A minibinder for the methyltransferase RsmD

The target is bacterial RsmD, a 16S rRNA guanine methyltransferase. The structures and binding changes described here are predictions, not measurements.

Target sequence: MPAICSMVRIISGCFKGHLIKTNQNPLLRPTSDRVKESLFSILGNLDNQRVIDLFAGSGNLGLEAISRGAESCIMVENNSQQIRLIEENISRLGLEDVVRIVKNDVRRFLKKPPETDLILADPPYNYQYFNELLNLLIGKFKAATIALEAGKHLVIPENIQNYVQSQRLIGETSLTIMRV

Starting design: EELFDEEEAEEIFRLYKAGRPARALKLLRKRRRNAKGRESAEDFERFLEFLAKKFKRKSRRFHRFIMAILRSFRRR

Predicted starting complex, target first:
């Protein structure tokens, strides 16, 4: 099998140092270590948190959350190749009973999402339903933190501004934390 | 050699099997945090080895889970 996968590292927590297989496709590049470390520093303690990883990819962000104490993670991903990577990564860590993989489109999943404490959202570049996504995130969850990764030029619509708790810029990436 | 609390070990396994590995990790972190110095680090490592051996035949997933934690601990 060709060595087209790259690796990222779990930065902290009970699985610190373990490598996570990711896709080397430049259009599907994983969150950089700088961005991941900044995100989880902002989020702080994740003990007992129920997490949804909406554009899960290979599970990079969701697995970091679990390593840092998250109770469970639902990983929403529609691409079969990425799902196979999630399955490989969770199997190596013995986390099959912590992670629930949902093969679905994110907007369809968000029609009736389960209760959660933290939502991680890292939509692909040029996600054509970005405004609809924002409205679903603020409209479908209660008492939850939403961590949104986007490009550095992201402009938060006026109707969303009241939910924003913080925003950070790391290189070409913005991290927006919202509370609903 | 050293005797480990069987009830603590069973509780950790029970939580993992119930789909609550984060709670099992919390107990492991508490045991680790109550340790002081090198002797306590060796004790925690041996406890993880004990867990891995004790439940290997009952759950290969739990075994991989404990071994992953052990490998992370050893690489510090």
């Amino acid at each position: 099998m060709p060595a087209i996968c790259s690796m990222v590292r779990i930065i902290s927590g009970c699985f610190k140092g373990h490598l996570i297989k990711t896709n080397q496709n430049p259009l599907l590049r994983p969150t950089s270590d700088r961005v991941k470390e900044s995100l989880f520093s902002i989020l702080g303690n994740l003990d007992n948190q129920r997490v949804i990883d909406l554009f899960a990819g290979s599970g990079n962000l969701g697995l970091e959350a679990i390593s840092r104490g998250a109770e469970s993670c639902i990983m929403v991903e529609n691409n079969s190749q990425q799902i196979r990577l999630i399955e490989e990564n969770i199997s190596r860590l013995g986390l099959e009973d912590v992670v629930r993989i949902v093969k679905n489109d994110v907007r369809r999943f968000l029609k009736k999402p389960p209760e959660t404490d933290l939502i991680l959202a890292d939509p692909p570049y040029n996600y054509q339903y970005f405004n609809e996504l924002l409205n679903l995130l603020i409209g479908k969850f209660k008492a939850a933190t939403i961590a949104l990764e986007a490009g550095k030029h992201l402009v938060i619509p006026e109707n969303i501004q009241n939910y924003v708790q913080s925003q950070r810029l790391i290189g070409e990436t913005s991290l927006t934390i919202m509370r609903v | 050699e050293e005797l480990f609390d069987e009830e603590e070990a069973e509780e950790i396994f029970r939580l993992y099997k119930a789909g609550r590995p984060a709670r099992a990790l919390k107990l492991l972190r508490k045991r680790r945090r109550n340790a002081k110095g090198r002797e306590s680090a060796e004790d925690f490592e041996r406890f993880l080895e004990f867990l891995a051996k004790k439940f290997k035949r009952k759950s290969r997933r739990f075994h991989r889970f404990i071994m992953a934690i052990l490998r992370s601990f050893r690489r510090r």

The 76-residue binder meets the target mainly through helices 2 and 4. Binder L25, F65, A68 and I69 lie against a largely nonpolar patch formed by target C14, F15, L93, G94 and L95. Around it, binder arginines pair with target D47, E71, E96 and D97, while binder Y16, from helix 1, hydrogen-bonds to the backbone of target G94. Replacements always refer to the binder.

Step 1. R61T+F65V replaces an arginine paired with target E96 and D97 and a phenylalanine resting on target F15, G94 and L95. The computed result is weaker binding. No reliable placement emerges for the variant. Both new side chains are short and branched, so lost reach and lost charge are plausible causes, though the step cannot separate them.

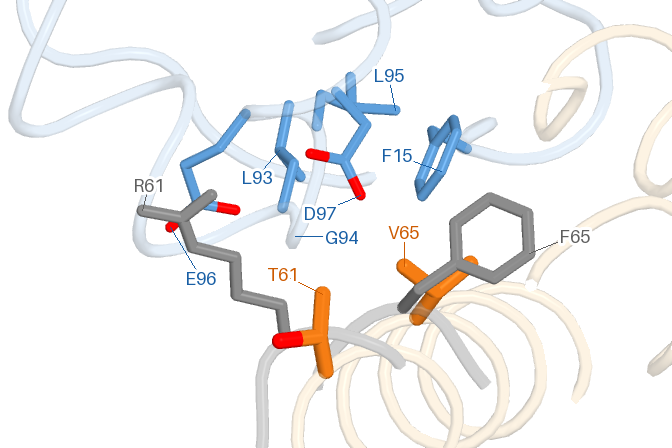
R61T+F65V near target F15, G94, L95, E96 and D97, with old side chains in gray, new ones in orange and target residues in blue. The close-ups each come from a single predicted structure, whose polar contacts are dashed; some don't hold up in repeat predictions, and the text doesn't count them.

Step 2. R29I+F65M+S72G changes that phenylalanine again, along with R29, which touches target C14 and pairs with D47, and S72, which touches target F15 and bonds to the K16 backbone. The binder ends up with about the same predicted binding, and the starting design stays. I29 keeps C14 but loses the salt bridge, M65 meets target F15, L93 and G94, and G72 makes only glancing contact. New contacts elsewhere, including a bond from binder R32 to the target C14 backbone, may offset the losses.

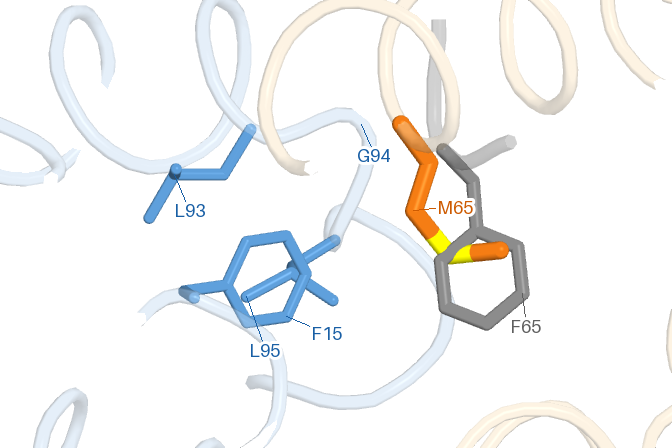
F65M beside target F15, L93, G94 and L95.

Step 3. R20N+R71N removes two arginines, the first paired with target E71 and the second lying against target H18. The prediction is for worse binding. The model cannot place this variant with confidence. Asparagine is too short and neutral to reproduce the salt bridge at position 20, which may contribute.

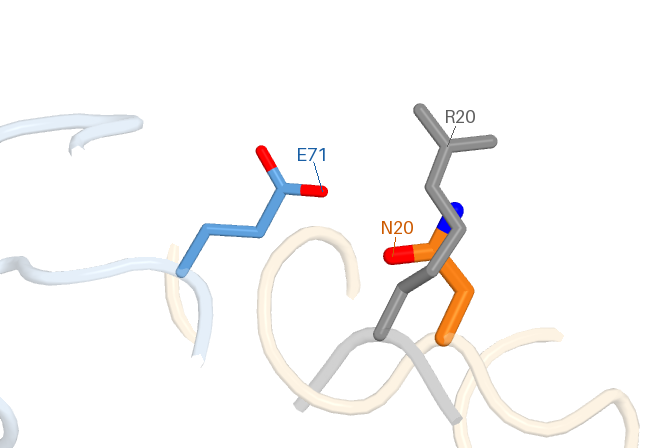
R20N beside target E71.

Step 4. P21L+A22P alters the start of helix 2, where P21 touches target V98 and A22 touches target E71. The variant shows poorer predicted binding. Its position on the target is uncertain. Leucine adds bulk and the relocated proline restricts the backbone at a new point, either of which could disturb how the helix sits.

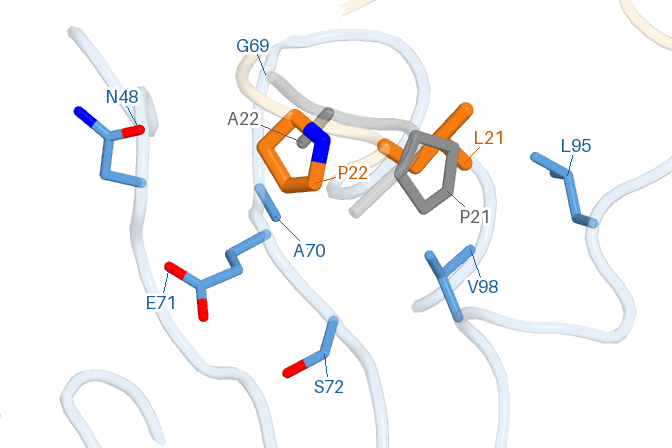
P21L+A22P near target G69, A70, E71, L95 and V98.

Step 5. R20A+L25D replaces the arginine paired with target E71 and a leucine touching target C14. Together, these replacements disfavor binding in the model. No dependable complex results. Besides the loss of the salt bridge, a carboxylate facing a nonpolar patch would probably be costly, since it gives up water without gaining a partner.

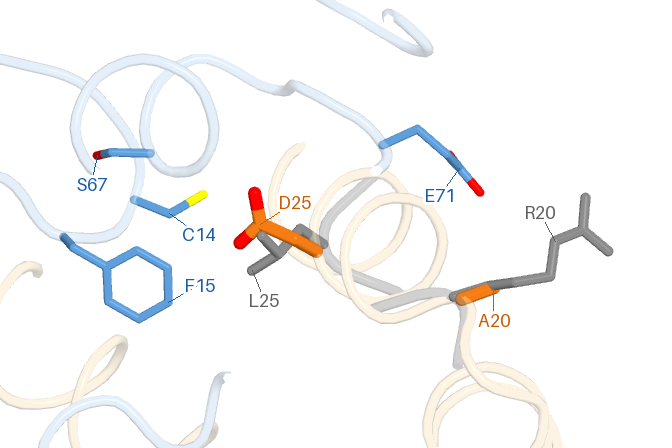
R20A+L25D laid onto the earlier pose, near target C14, F15, S67 and E71.

Step 6. P21A changes only the proline that touches target V98. This variant is predicted to bind more tightly and becomes the running best. Alanine scarcely reaches V98, but binder L25 now contacts target F15. The smaller, less constrained residue may let helix 2 settle more favorably against the patch.

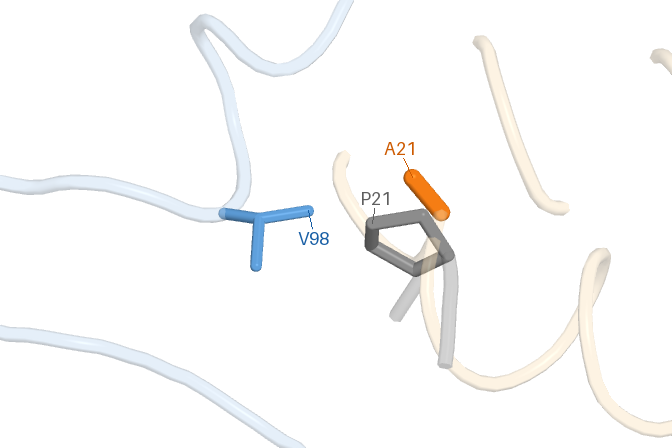
P21A beside target V98.

Step 7. A21L+R61I+R76A replaces that alanine, the arginine paired with target E96, and the terminal arginine near target K16. Computed binding is far weaker. The variant has no trustworthy pose. Leucine at 21 and a branched, uncharged residue at 61 have each appeared in an earlier setback, making both suspects, though neither is isolated.

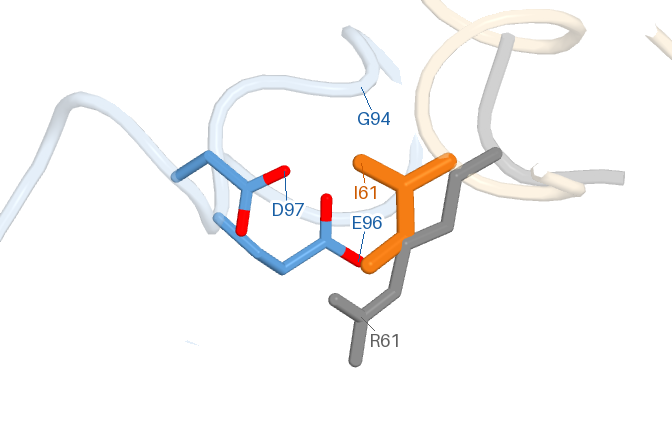
R61I beside target G94, E96 and D97.

Step 8. Y16R+G19E+A68I changes the tyrosine bonded to target G94, a loop glycine grazing target D97, and an alanine that touches target F15 and L93 and bonds through its backbone to H18. The binder ends up far worse in predicted binding. Its placement is unresolved. Isoleucine may crowd the close approach at 68, and glutamate at 19 may be repelled by target D97.

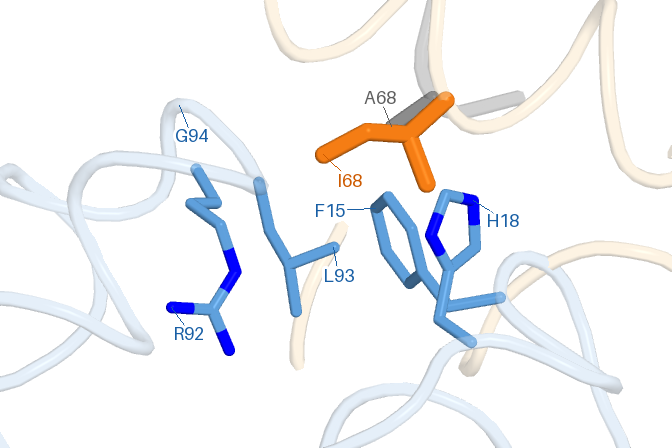
A68I laid onto the earlier pose, among target F15, H18, R92, L93 and G94.

Step 9. L25F+F65Y enlarges two central residues, L25 against target C14 and F15, and F65 against target F15, G94 and L95. The computed verdict is much worse binding. No convincing arrangement is found. The patch may lack room for another ring, or offer no partner to a buried tyrosine hydroxyl.

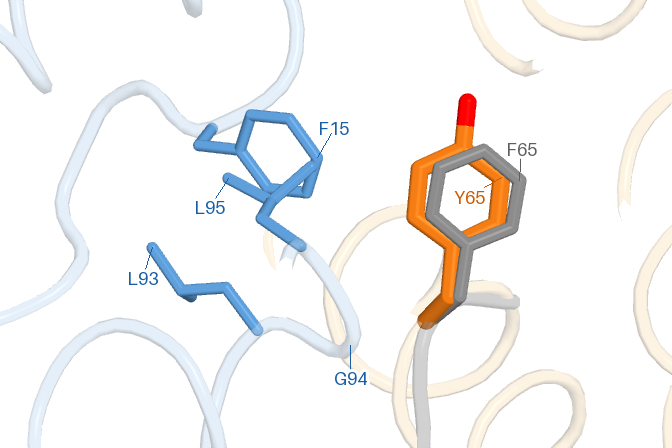
F65Y laid onto the earlier pose, among target F15, L93, G94 and L95.

Step 10. K26Q+R29I+F65M combines two replacements from step 2, at the residues touching target C14, D47 and the F15 patch, with a change to the lysine bonded to target N48. The variant shows poorer predicted binding. The binder shifts: Q26 bonds to the target G69 backbone, I29 keeps only C14, and M65 merely brushes target G94. Binder Y16 and R64 lose their bonds to the target backbone. Weakened central contact is a likely cost.

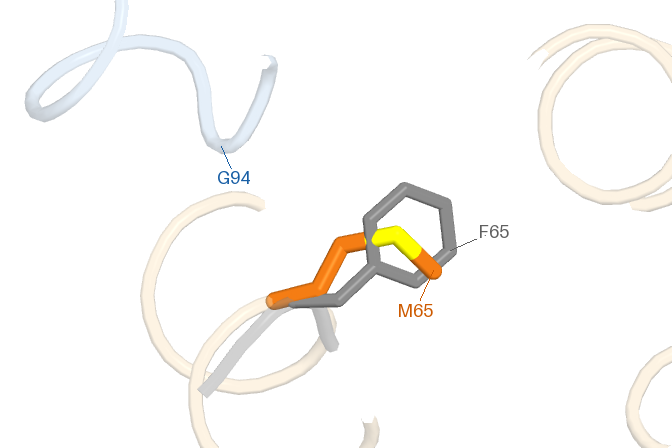
F65M near target G94, with the old binder laid onto the new pose.

Step 11. Y16R, now alone, replaces the tyrosine bonded to the target G94 backbone. It disfavors binding in the prediction. Arginine keeps that bond and adds a salt bridge to target D97, while binder K26 and R64 lose hydrogen bonds to target N48 and S91. The contacts do not clearly explain the result, but an added salt bridge evidently guarantees no gain.

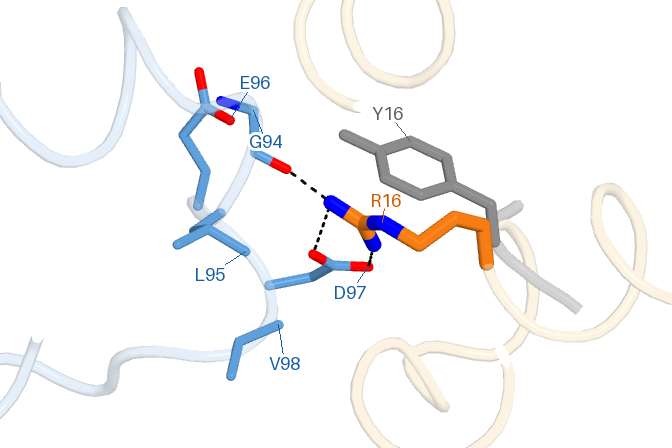
Y16R beside target G94, L95, E96, D97 and V98.

Step 12. R71E+R76Q replaces one arginine in faint contact with target H18 and another close to the like-charged target K16. The variant is predicted to bind more tightly than the running best and takes its place. Binder E71 lies against H18, Q76 has no persistent contact, and binder R75 gains a bond to the target G17 backbone. Less positive charge beside target K16 plausibly eases repulsion, although the two replacements share the credit.

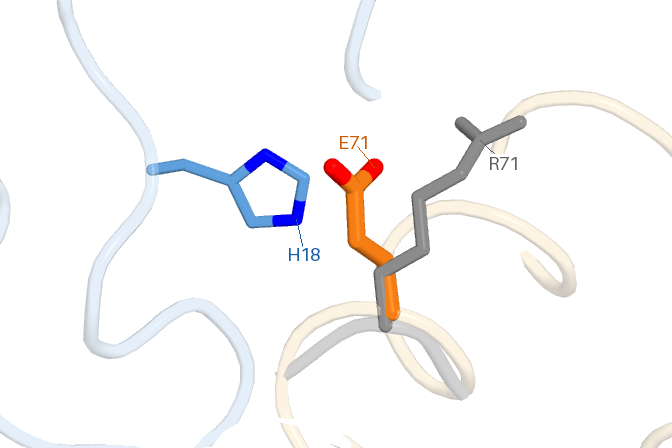
R71E beside target H18.

Step 13. R64I+I69K replaces an arginine that bonds to target S91 and pairs with E96, and an isoleucine resting on target F15. The calculation gives far weaker binding. The complex can no longer be modelled reliably. Both changes seem mismatched: isoleucine cannot supply the polar bonds, and lysine brings a charge to the nonpolar patch.

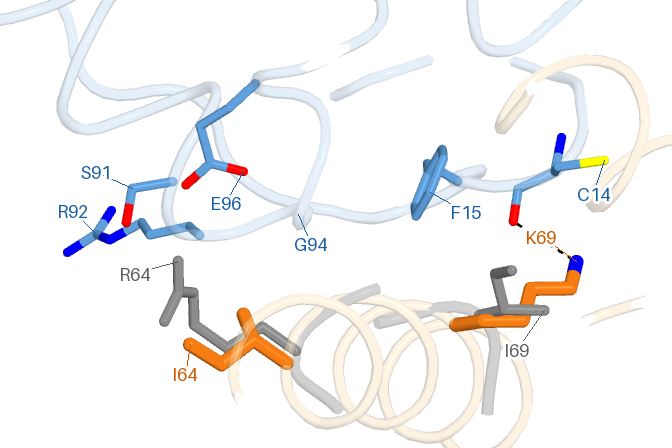
R64I+I69K near target C14, F15, S91, G94 and E96.

Step 14. K26Q+R61K changes a lysine now only grazing target N48 and the arginine paired with target E96 and D97. The binder ends up with better predicted binding, and both replacements are carried forward. Q26 hydrogen-bonds to N48, while K61 lies along E96 and keeps the D97 salt bridge. Unlike the threonine and isoleucine tried at 61, lysine retains length and charge, which probably suits this acidic loop. Which replacement supplies the gain is unknown.

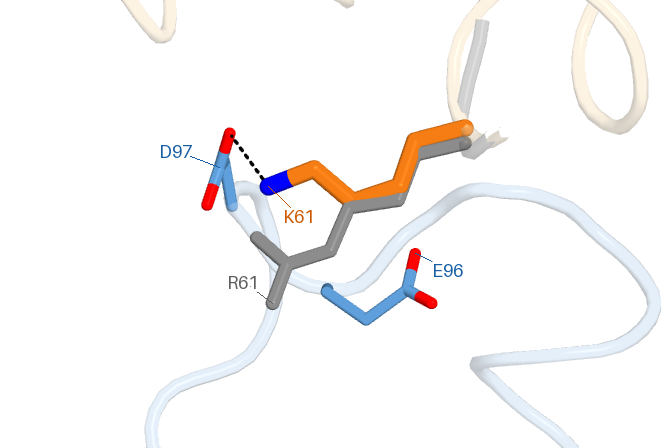
R61K beside target E96 and D97.

Step 15. Y16F removes just the hydroxyl that bonds to the target G94 backbone. The predicted effect is worse binding. F16 only skims target G94 and D97, and a new salt bridge between binder R20 and target E71 does not make up the difference. The hydroxyl appears useful here, though step 11 suggests that the bond alone is not enough.

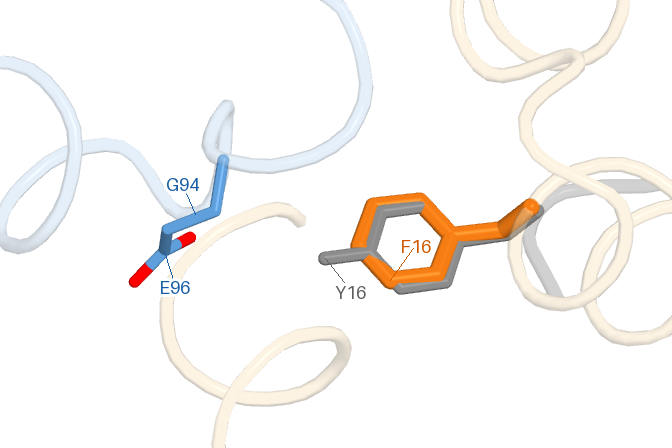
Y16F beside target G94 and E96.

Step 16. Y16F+R32F+F65M removes the same hydroxyl, replaces an arginine with no lasting target contact, and changes the phenylalanine on target F15, G94 and L95. The variant shows better predicted binding and becomes the running best. F32 reaches target C14, M65 rests on G94 and L95, and F16 stays peripheral. Binder R29 trades its salt bridge with target D47 for bonds to the I66 and G69 backbone. Since Y16F alone is unfavorable, the gain presumably involves the added nonpolar cover at 32, the flexible methionine, or the combination.

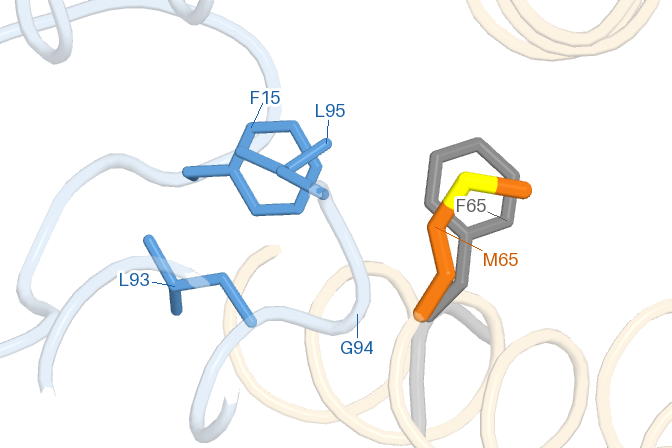
F65M among target F15, L93, G94 and L95.

Step 17. A22G+N34K changes an alanine touching target E71 and an asparagine with no stable target contact. The pair has a neutral influence on predicted binding and is not kept. G22 only brushes target E71 and V98, and K34 finds no partner. Elsewhere, binder M65 and S72 gain contacts while K61 and Q76 lose some, perhaps cancelling out.

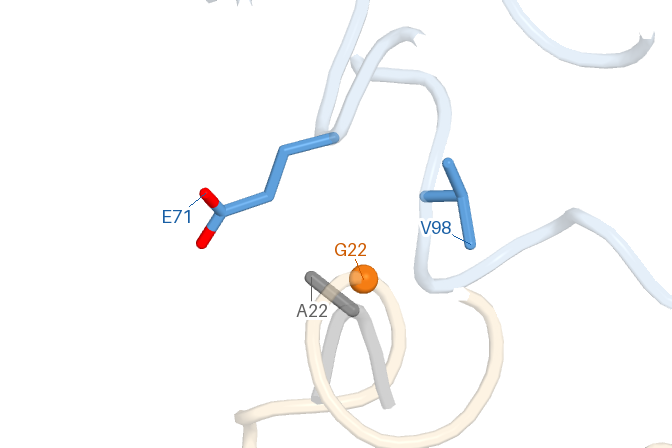
A22G beside target E71 and V98.

The best design overall comes from step 16. It carries Y16F+P21A+K26Q+R32F+R61K+F65M+R71E+R76Q and is predicted to bind far better than the start, with a confidently modelled interface.

Final design: EELFDEEEAEEIFRLFKAGRAARALQLLRKRFRNAKGRESAEDFERFLEFLAKKFKRKSRKFHRMIMAILESFRRQ

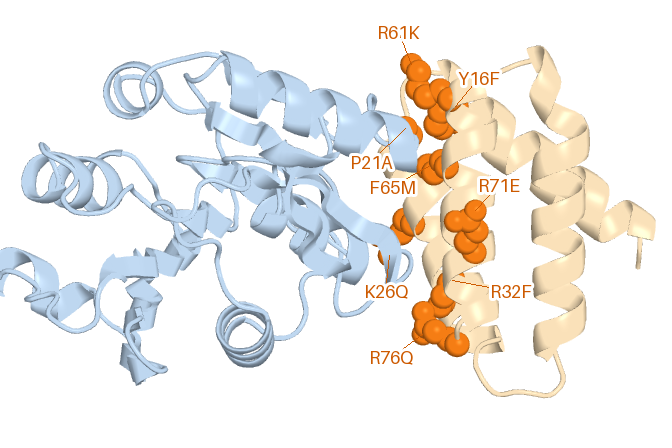
The final complex, with the target in pale blue, the binder in pale orange and the side chains that differ from the start as orange spheres.

The predictions favor a closely fitted nonpolar center. Binder L25, A68 and I69 cover target F15, F32 covers C14, and phenylalanine or, in some backgrounds, methionine at 65 covers G94 and L95. Small residues appear to suit 21 and 68. Variants with charge at 25 or 69, or extra bulk at 21, 25, 65 or 68, fare poorly, although always with other replacements present.

At the rim, the predictions favor long, positive side chains at binder 61 and 64, facing target E96 and D97, and glutamate at 71 with glutamine at 76 near target K16 and H18. Binder R29, S72 and R75 add bonds to the target backbone, and R33 pairs with target D47. At binder 16, tyrosine is preferred to either single replacement tried, with phenylalanine succeeding only in combination. The main things to avoid appear to be crowding the center, burying charge in it, and removing the positive charges that face the target's acidic loop.